# Fitting a nanobody to a DUF433 domain

How can a binder cover exposed valines and leucines without stranding the polar groups between them? That is the problem posed by this largely helical site on a bacterial DUF433 domain-containing protein: burying nonpolar side chains is favorable, but polar groups that lose their water need new partners. Every structure and binding outcome here is predicted from models of the complex, and none is measured.

Target sequence: MFDRITFDPKIMGGRACIRGMRITVSLVVSLVANGMSVQEILAAYPYLEAEDIKASLQYQLSTSML

Starting nanobody: QVQLVESGGGLVQAGDSLRLSCAASGLSSSPNIMGWFRQAPGREREFVASITSSGGRIYGTDSVKGRFAISRDNAKNTMYLQMNSLKPEDTAVYYCAAVYLNPSGPLSNYWGQGTQVTVSS

Predicted starting complex, target first:
């Protein structure tokens, strides 16, 4: 769960990604922000899990709190 | 200059309910996502719940999902967290957060100052 966010300089320039995939946290949060439900996101991105979406929200919103 | 102001925290007994509010001001439009985080002393911040401008809800854990309910009033730019059946482990500072999707695509994140919730056994 807490290990779902990965940072690899070879992947998306080291941006926060999901479980070593070329899918950024910001992309996932943007899908939620545009009104996609968890079910719609999982249908469009079948390698994602519901816990990935929760982890993305946790990471994105947490990193702005100094 | 966006401001988020939490209110509704306090000291309560186990089993009690509290309703937290987060008022957003200084926005030109409603935030795309609003949500709640909490942080207990010596622990990492924990995602509690989020709600989109269209009403879509995501809860951090099953324990929270059965006891807490997130809602928002877009006309007032205010988000609420109804907390029922409170337990001592819910004791934390609760922070509201907002995410705004800018027309050019970047996300903007905003935070409140936090409100203390203390649940005694």
């Amino acid at each position: 769960m807490f290990d779902r966010i990965t940072f690899d300089p070879k992947i998306m320039g080291g941006r926060a990604c999901i479980r070593g995939m070329r899918i950024t946290v910001s992309l996932v949060v943007s899908l939620v922000a545009n009104g996609m439900s968890v079910q719609e996101i999982l249908a469009a991105y079948p390698y994602l899990e519901a816990e990935d979406i929760k982890a993305s929200l946790q990471y994105q919103l947490s990193t702005s709190m100094l | 200059q966006v401001q988020l102001v939490e209110s509704g925290g306090g000291l309560v007994q186990a089993g009690d309910s509290l309703r937290l509010s987060c008022a957003a001001s200084g926005l030109s439009s409603s935030p795309n996502i609003m949500g709640w985080f909490r942080q207990a002393p010596g622990r990492e911040r924990e995602f509690v719940a989020s709600i989109t401008s269209s009403g879509g809800r995501i809860y951090g854990t099953d324990s929270v999902k059965g006891r807490f309910a997130i809602s928002r009033d877009n006309a007032k730019n205010t988000m609420y967290l109804q907390m029922n059946s409170l337990k001592p482990e819910d004791t934390a500072v609760y922070y509201c957060a907002a995410v705004y999707l800018n027309p050019s695509g970047p996300l903007s994140n905003y935070w409140g100052q936090g409100t203390q919730v203390t649940v005694s056994s």

Numbering is sequential along each chain and follows no antibody scheme. Each step mutates the incumbent, the best design so far.

## Step 1: I33->W

The binder's I33, in CDR1, packs against target V32 and A33. What happens with tryptophan in its place?

The calculation disfavors the mutation. No reliable pose emerges, so the new contacts are unknown, but the indole may be too bulky for this spot.

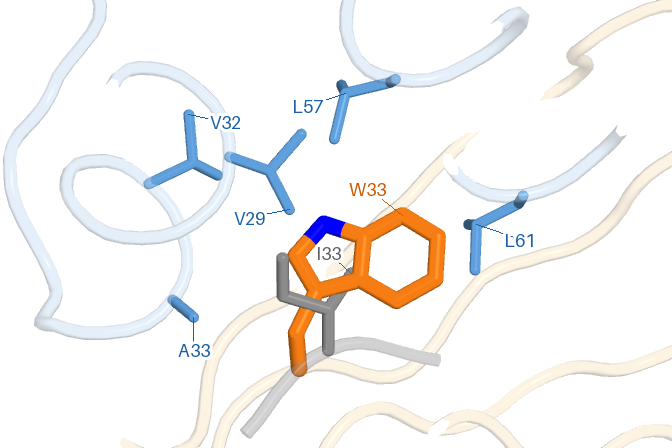
I33->W near target V29, V32, A33, L57 and L61, with the old side chain gray, the new one orange and target residues blue. Here and below, any dashes link polar atoms that lie close in one sampled model; the text follows the consensus of the predictions, so the two can differ.

## Step 2: I33->S and L107->Y

While binder I33 covers target V32 and A33, L107 in CDR3 lies against target S26, V29 and Q60. How do serine and tyrosine fare in their respective places?

The modelled interface deteriorates sharply, leaving no trustworthy pose. Serine may give up nonpolar contact and tyrosine may crowd the helices, but their effects cannot be separated.

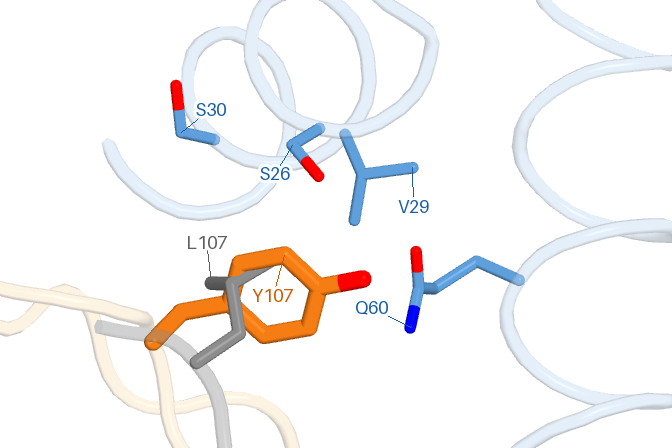
L107->Y beside target S26, V29, S30 and Q60.

## Step 3: S54->R and V99->D

Binder S54, in CDR2, grazes target G35, and V99, in CDR3, packs on target L61. What comes of putting a charge at each?

The pair is disfavored by the calculation, and the pose is uncertain. Burying aspartate against leucine is a plausible cost, although the arginine could also be responsible.

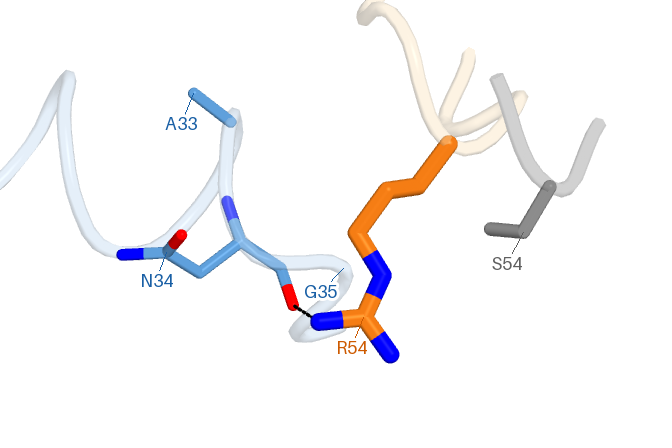
S54->R near target A33, N34 and G35.

## Step 4: I58->M and Y59->F

In the binder's CDR2, I58 contacts target V32, V38 and L57, while Y59 just brushes target K54. What do methionine and phenylalanine change?

The calculation has no real preference, so the incumbent stays. M58 packs on target I53, K54 and L57, and F59 hydrogen-bonds to K54 through its backbone. Binder F37 gains target S62, while T52 loses target V32. These exchanges appear to balance.

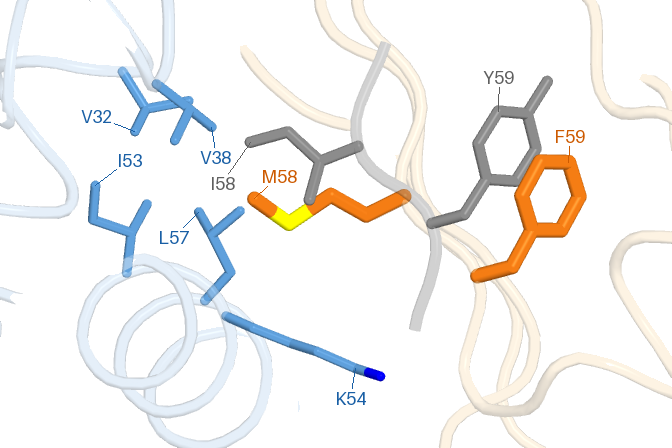
I58->M and Y59->F with target V32, V38, I53, K54 and L57.

## Step 5: N32->Y and L101->I

Binder N32, in CDR1, packs on target A33 and hydrogen-bonds to its backbone. L101, in CDR3, skims target S30, A33 and N34. How does the complex respond to tyrosine and isoleucine?

The modelled interface deteriorates, and no dependable pose remains. Tyrosine may be unable to reproduce the short amide's hydrogen bond, though isoleucine's different branching could matter too.

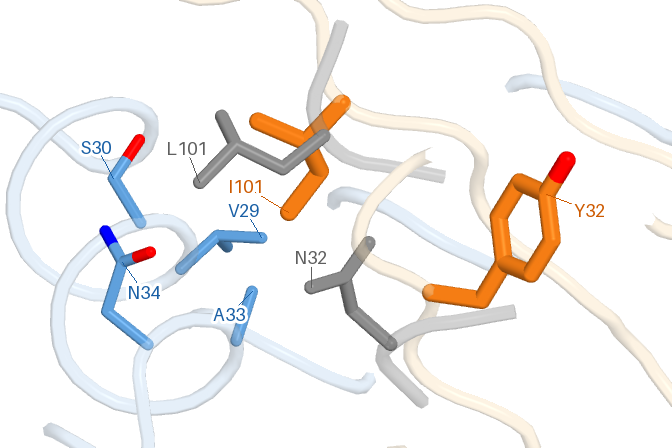
N32->Y and L101->I near target V29, S30, A33 and N34.

## Step 6: T52->L

T52, in the binder's CDR2, rests on target V32. What does a longer, wholly nonpolar side chain do here?

The modelled interface holds about level, and the mutation is dropped. L52 touches target V32 and L57. Binder S53 bonds to the V32 backbone, and I33 and F37 gain target L61 and S62, respectively. Binder I58, however, loses target V38 and L57, so packing seems mostly redistributed.

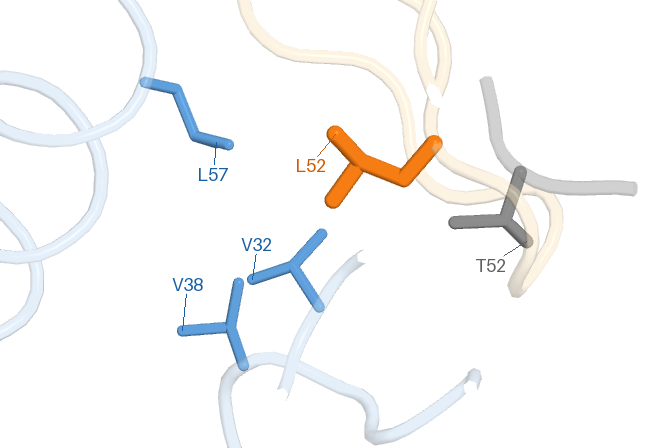
T52->L beside target V32, V38 and L57.

## Step 7: N32->H and I33->Y

Binder N32 bonds to the backbone of target A33, and I33 covers target V32 and A33. What follows when both become rings?

The calculation disfavors the combination and cannot place the binder with confidence. Neither mutation is isolated, but every design altering I33 has fared worse, suggesting a need for a medium-sized aliphatic side chain.

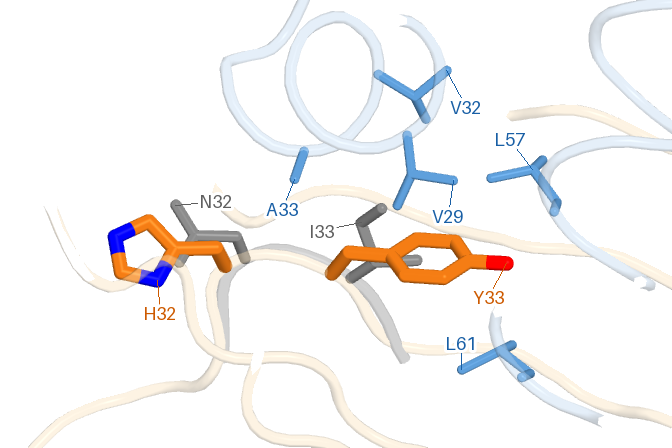
N32->H and I33->Y near target V29, V32, A33, L57 and L61.

## Step 8: G35->F

The binder's G35, at the end of CDR1, makes no lasting contact with the target. What is the effect of adding a phenyl ring?

The modelled interface improves greatly, and this design becomes the incumbent. F35 packs on target L57 and L61, probably filling space that glycine leaves empty. Binder I58 gives up L57 and V99 gives up L61, while N109 gains packing on target Q60. The ring seems to cover the leucines better than its neighbors could.

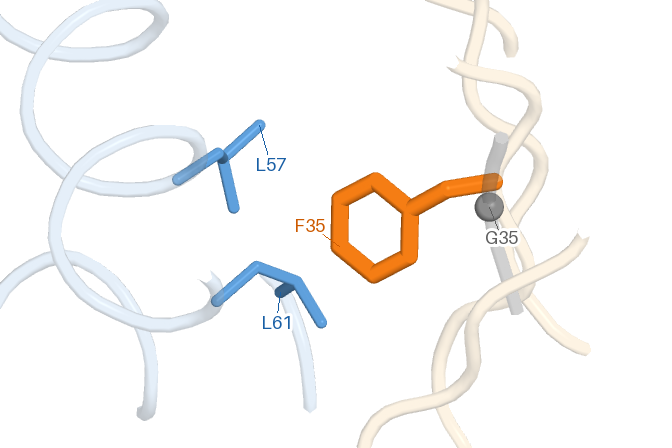
G35->F beside target L57 and L61.

## Step 9: A97->Q

Binder A97, at the base of CDR3, now packs on target L61. How does glutamine compare?

It is strongly disfavored by the calculation, with no credible pose. A long polar side chain probably finds neither room nor a hydrogen-bond partner against this leucine.

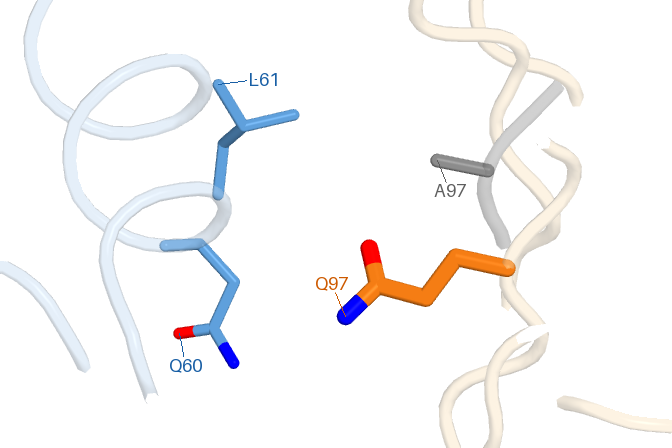
A97->Q near target Q60 and L61.

## Step 10: N109->T

N109, in the binder's CDR3, hydrogen-bonds to the backbone of target Q60 and to the side chains of Q60, T63 and S64, also packing on Q60 and S64. What happens when threonine takes over?

The modelled interface deteriorates badly, and the pose becomes unreliable. A lone hydroxyl on a shorter side chain probably cannot serve all the amide's partners.

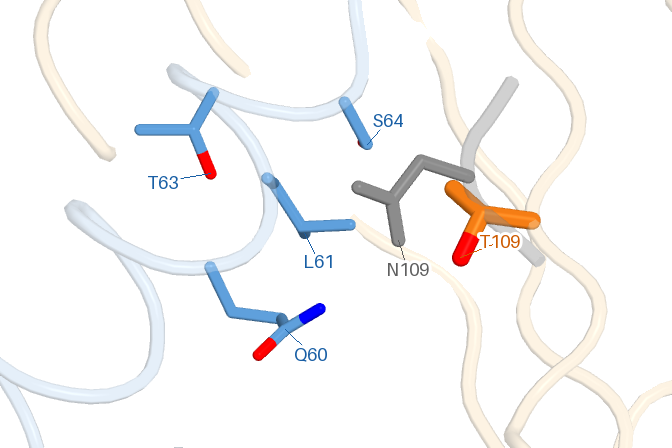
N109->T with target Q60, L61, T63 and S64.

## Step 11: N109->G

Binder N109 still holds its bonds to target Q60, T63 and S64. What if the side chain is removed altogether?

The calculation strongly disfavors this too, again without a convincing pose. Since glycine cannot crowd anything, the two results together point to the lost amide network as the likely cause.

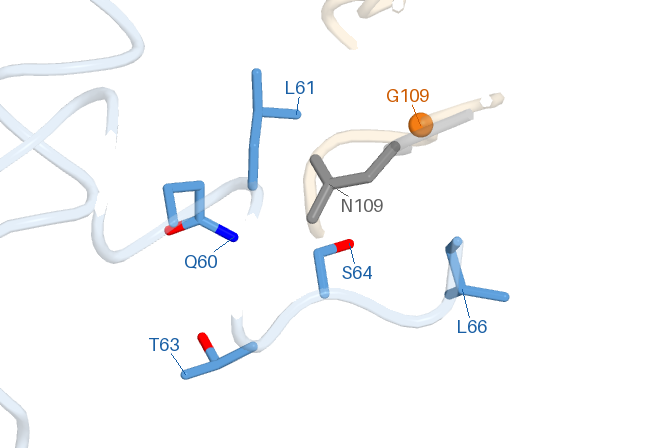
N109->G with target Q60, L61, T63, S64 and L66.

## Step 12: P31->S and T52->Q

Binder P31, in CDR1, has no consistent target contact, and T52 now only grazes target V32. What do serine and glutamine bring?

The pair is favored by the calculation, and both mutations enter the incumbent. Q52 packs on target V32 and hydrogen-bonds to the backbones of V32 and M36, while S31 lightly touches target A33 and N34. Binder N32 trades its side-chain bond and packing at A33 for a backbone-to-backbone bond. Binder V99 gains target Q60 and L61, and F37 loses target Q58.

Glutamine offers hydrogen bonds that leucine cannot, which may explain the gain, but releasing proline's constraint could also contribute.

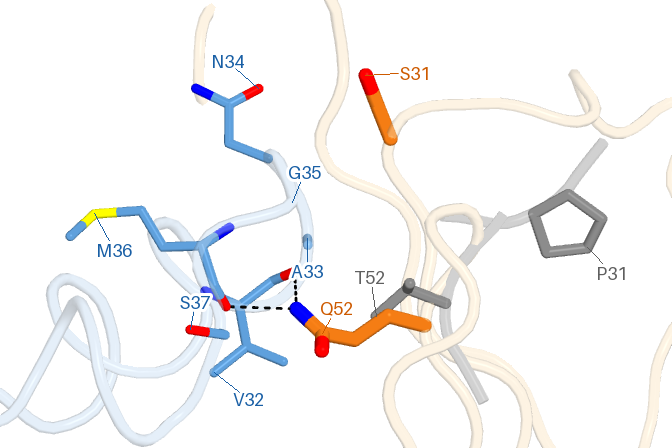
P31->S and T52->Q with target V32, A33, N34, G35, M36 and S37.

## Step 13: P106->S

P106, in the binder's CDR3, forms no steady contact with the target. What does serine do there?

The modelled interface improves, giving a new incumbent. S106 makes no steady contact either. Elsewhere, binder S31 gains a hydrogen bond to target N34, and W111 loses one to the target S64 backbone. The contacts do not clearly explain the gain; the loop may settle more easily without proline.

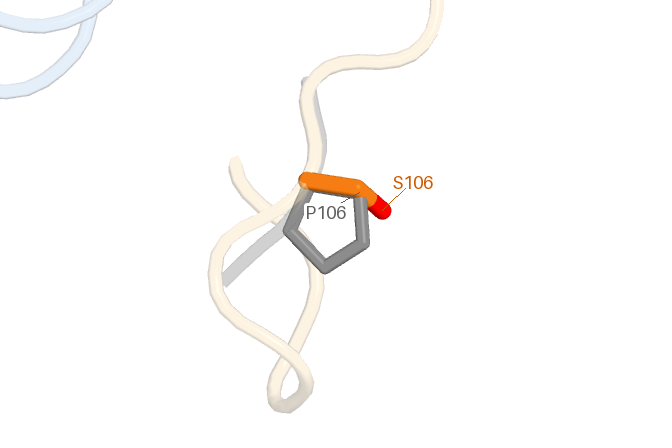
P106->S, with no target residue close enough to draw.

## Step 14: R57->T

Binder R57, in CDR2, has no regular partner on the target. Does removing its charge matter?

The calculation is essentially indifferent, and arginine stays. T57 also lacks a partner. Binder S31 loses its bond to target N34, which suggests that this bond counts for little.

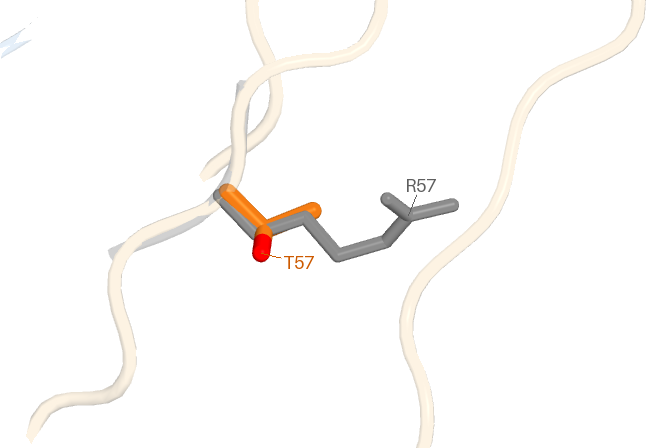
R57->T, with no target residue near enough to show.

## Step 15: S104->G

The binder's S104, in CDR3, makes no sustained target contact. How does the more flexible glycine fare?

The modelled interface is much the same, so the incumbent stands. Contacts are unchanged, as expected if the hydroxyl plays no part in recognition.

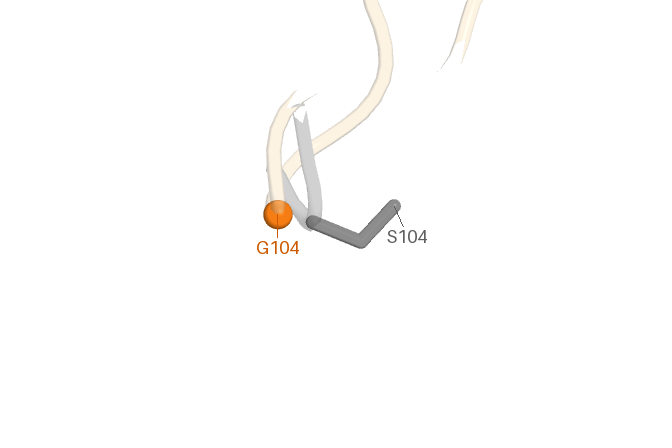
S104->G, with no target residue within drawing range.

## Step 16: N102->G

Binder N102, also in CDR3, has no stable contact with the target. What results from deleting this amide?

The mutation is neither favored nor disfavored and is not kept. G102 gains no contacts. Unlike N109, this asparagine apparently has no interface network to lose.

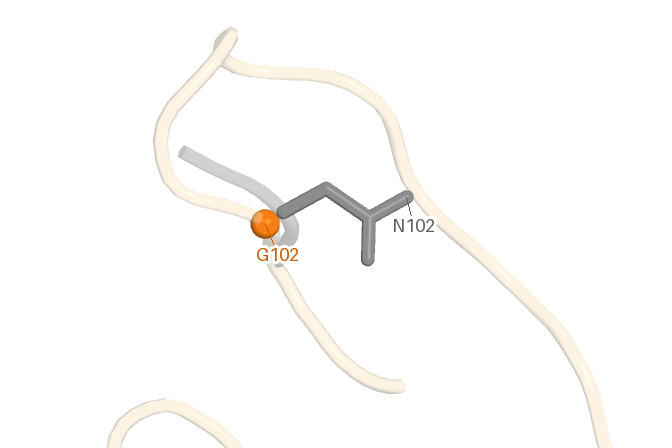
N102->G, with no target residue nearby to draw.

## Step 17: Y100->E

Y100, in the binder's CDR3, does not steadily engage the target. What if its ring gives way to an acid?

The calculation sees little difference, and tyrosine remains. E100 finds no steady partner, though binder Q52 adds packing on target G35. The charge is probably tolerated because it stays in water.

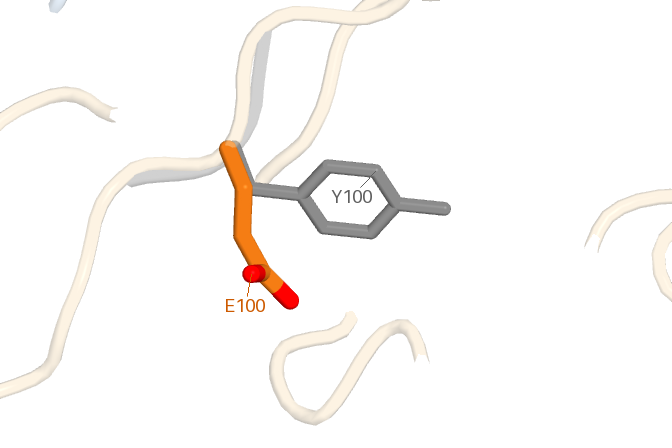
Y100->E, with no target residue close enough to include.

## Step 18: S53->G

Binder S53, in CDR2, lightly touches target A33. What does trimming it to glycine change?

The modelled interface neither improves nor deteriorates appreciably, leaving the incumbent in place. That light touch disappears, as does the bond between binder S31 and target N34. Both seem dispensable.

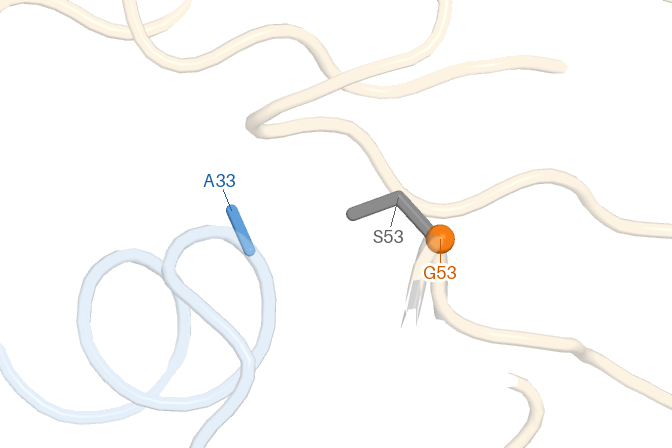
S53->G near target A33.

## What this target asks of a binder

The best design comes from step 13 and carries P31->S, G35->F, T52->Q and P106->S. The calculation favors it strongly over the start and places it with confidence.

Final nanobody: QVQLVESGGGLVQAGDSLRLSCAASGLSSSSNIMFWFRQAPGREREFVASIQSSGGRIYGTDSVKGRFAISRDNAKNTMYLQMNSLKPEDTAVYYCAAVYLNPSGSLSNYWGQGTQVTVSS

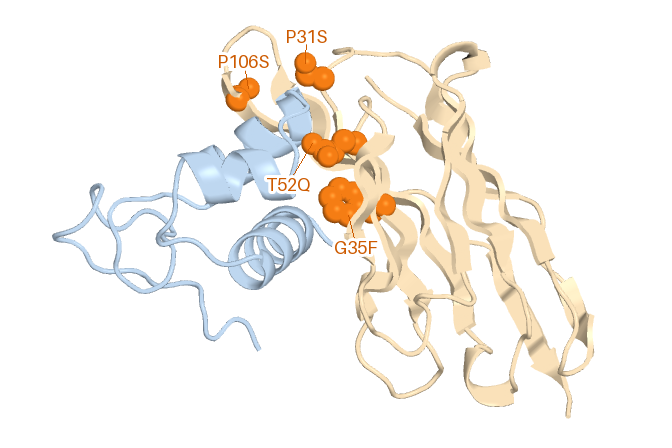
The whole final complex, with the target pale blue, the binder pale orange and side chains differing from the start as orange spheres.

The predictions favor nonpolar cover for target L57 and L61, supplied by phenylalanine at binder position 35. Around L61 they favor a small alanine at binder 97, with F37, V99 and W111 completing the packing. Isoleucine at binder 33 suits target V32 and A33, and L107 covers target V29, although L107 and V99 are tested only in paired mutations.

At the polar edges, the predictions favor amides with partners: binder N109 against target Q60, T63 and S64, and probably Q52 against the backbone of target V32 and M36. Serine is preferred to proline at binder 106 for reasons that remain unclear, while the mutations tried at 53, 57, 100, 102 and 104 make little difference.

The calculations argue against bulky rings at binder 33, a long polar side chain at 97, shortening N109 and, less certainly, placing a charge against target L61.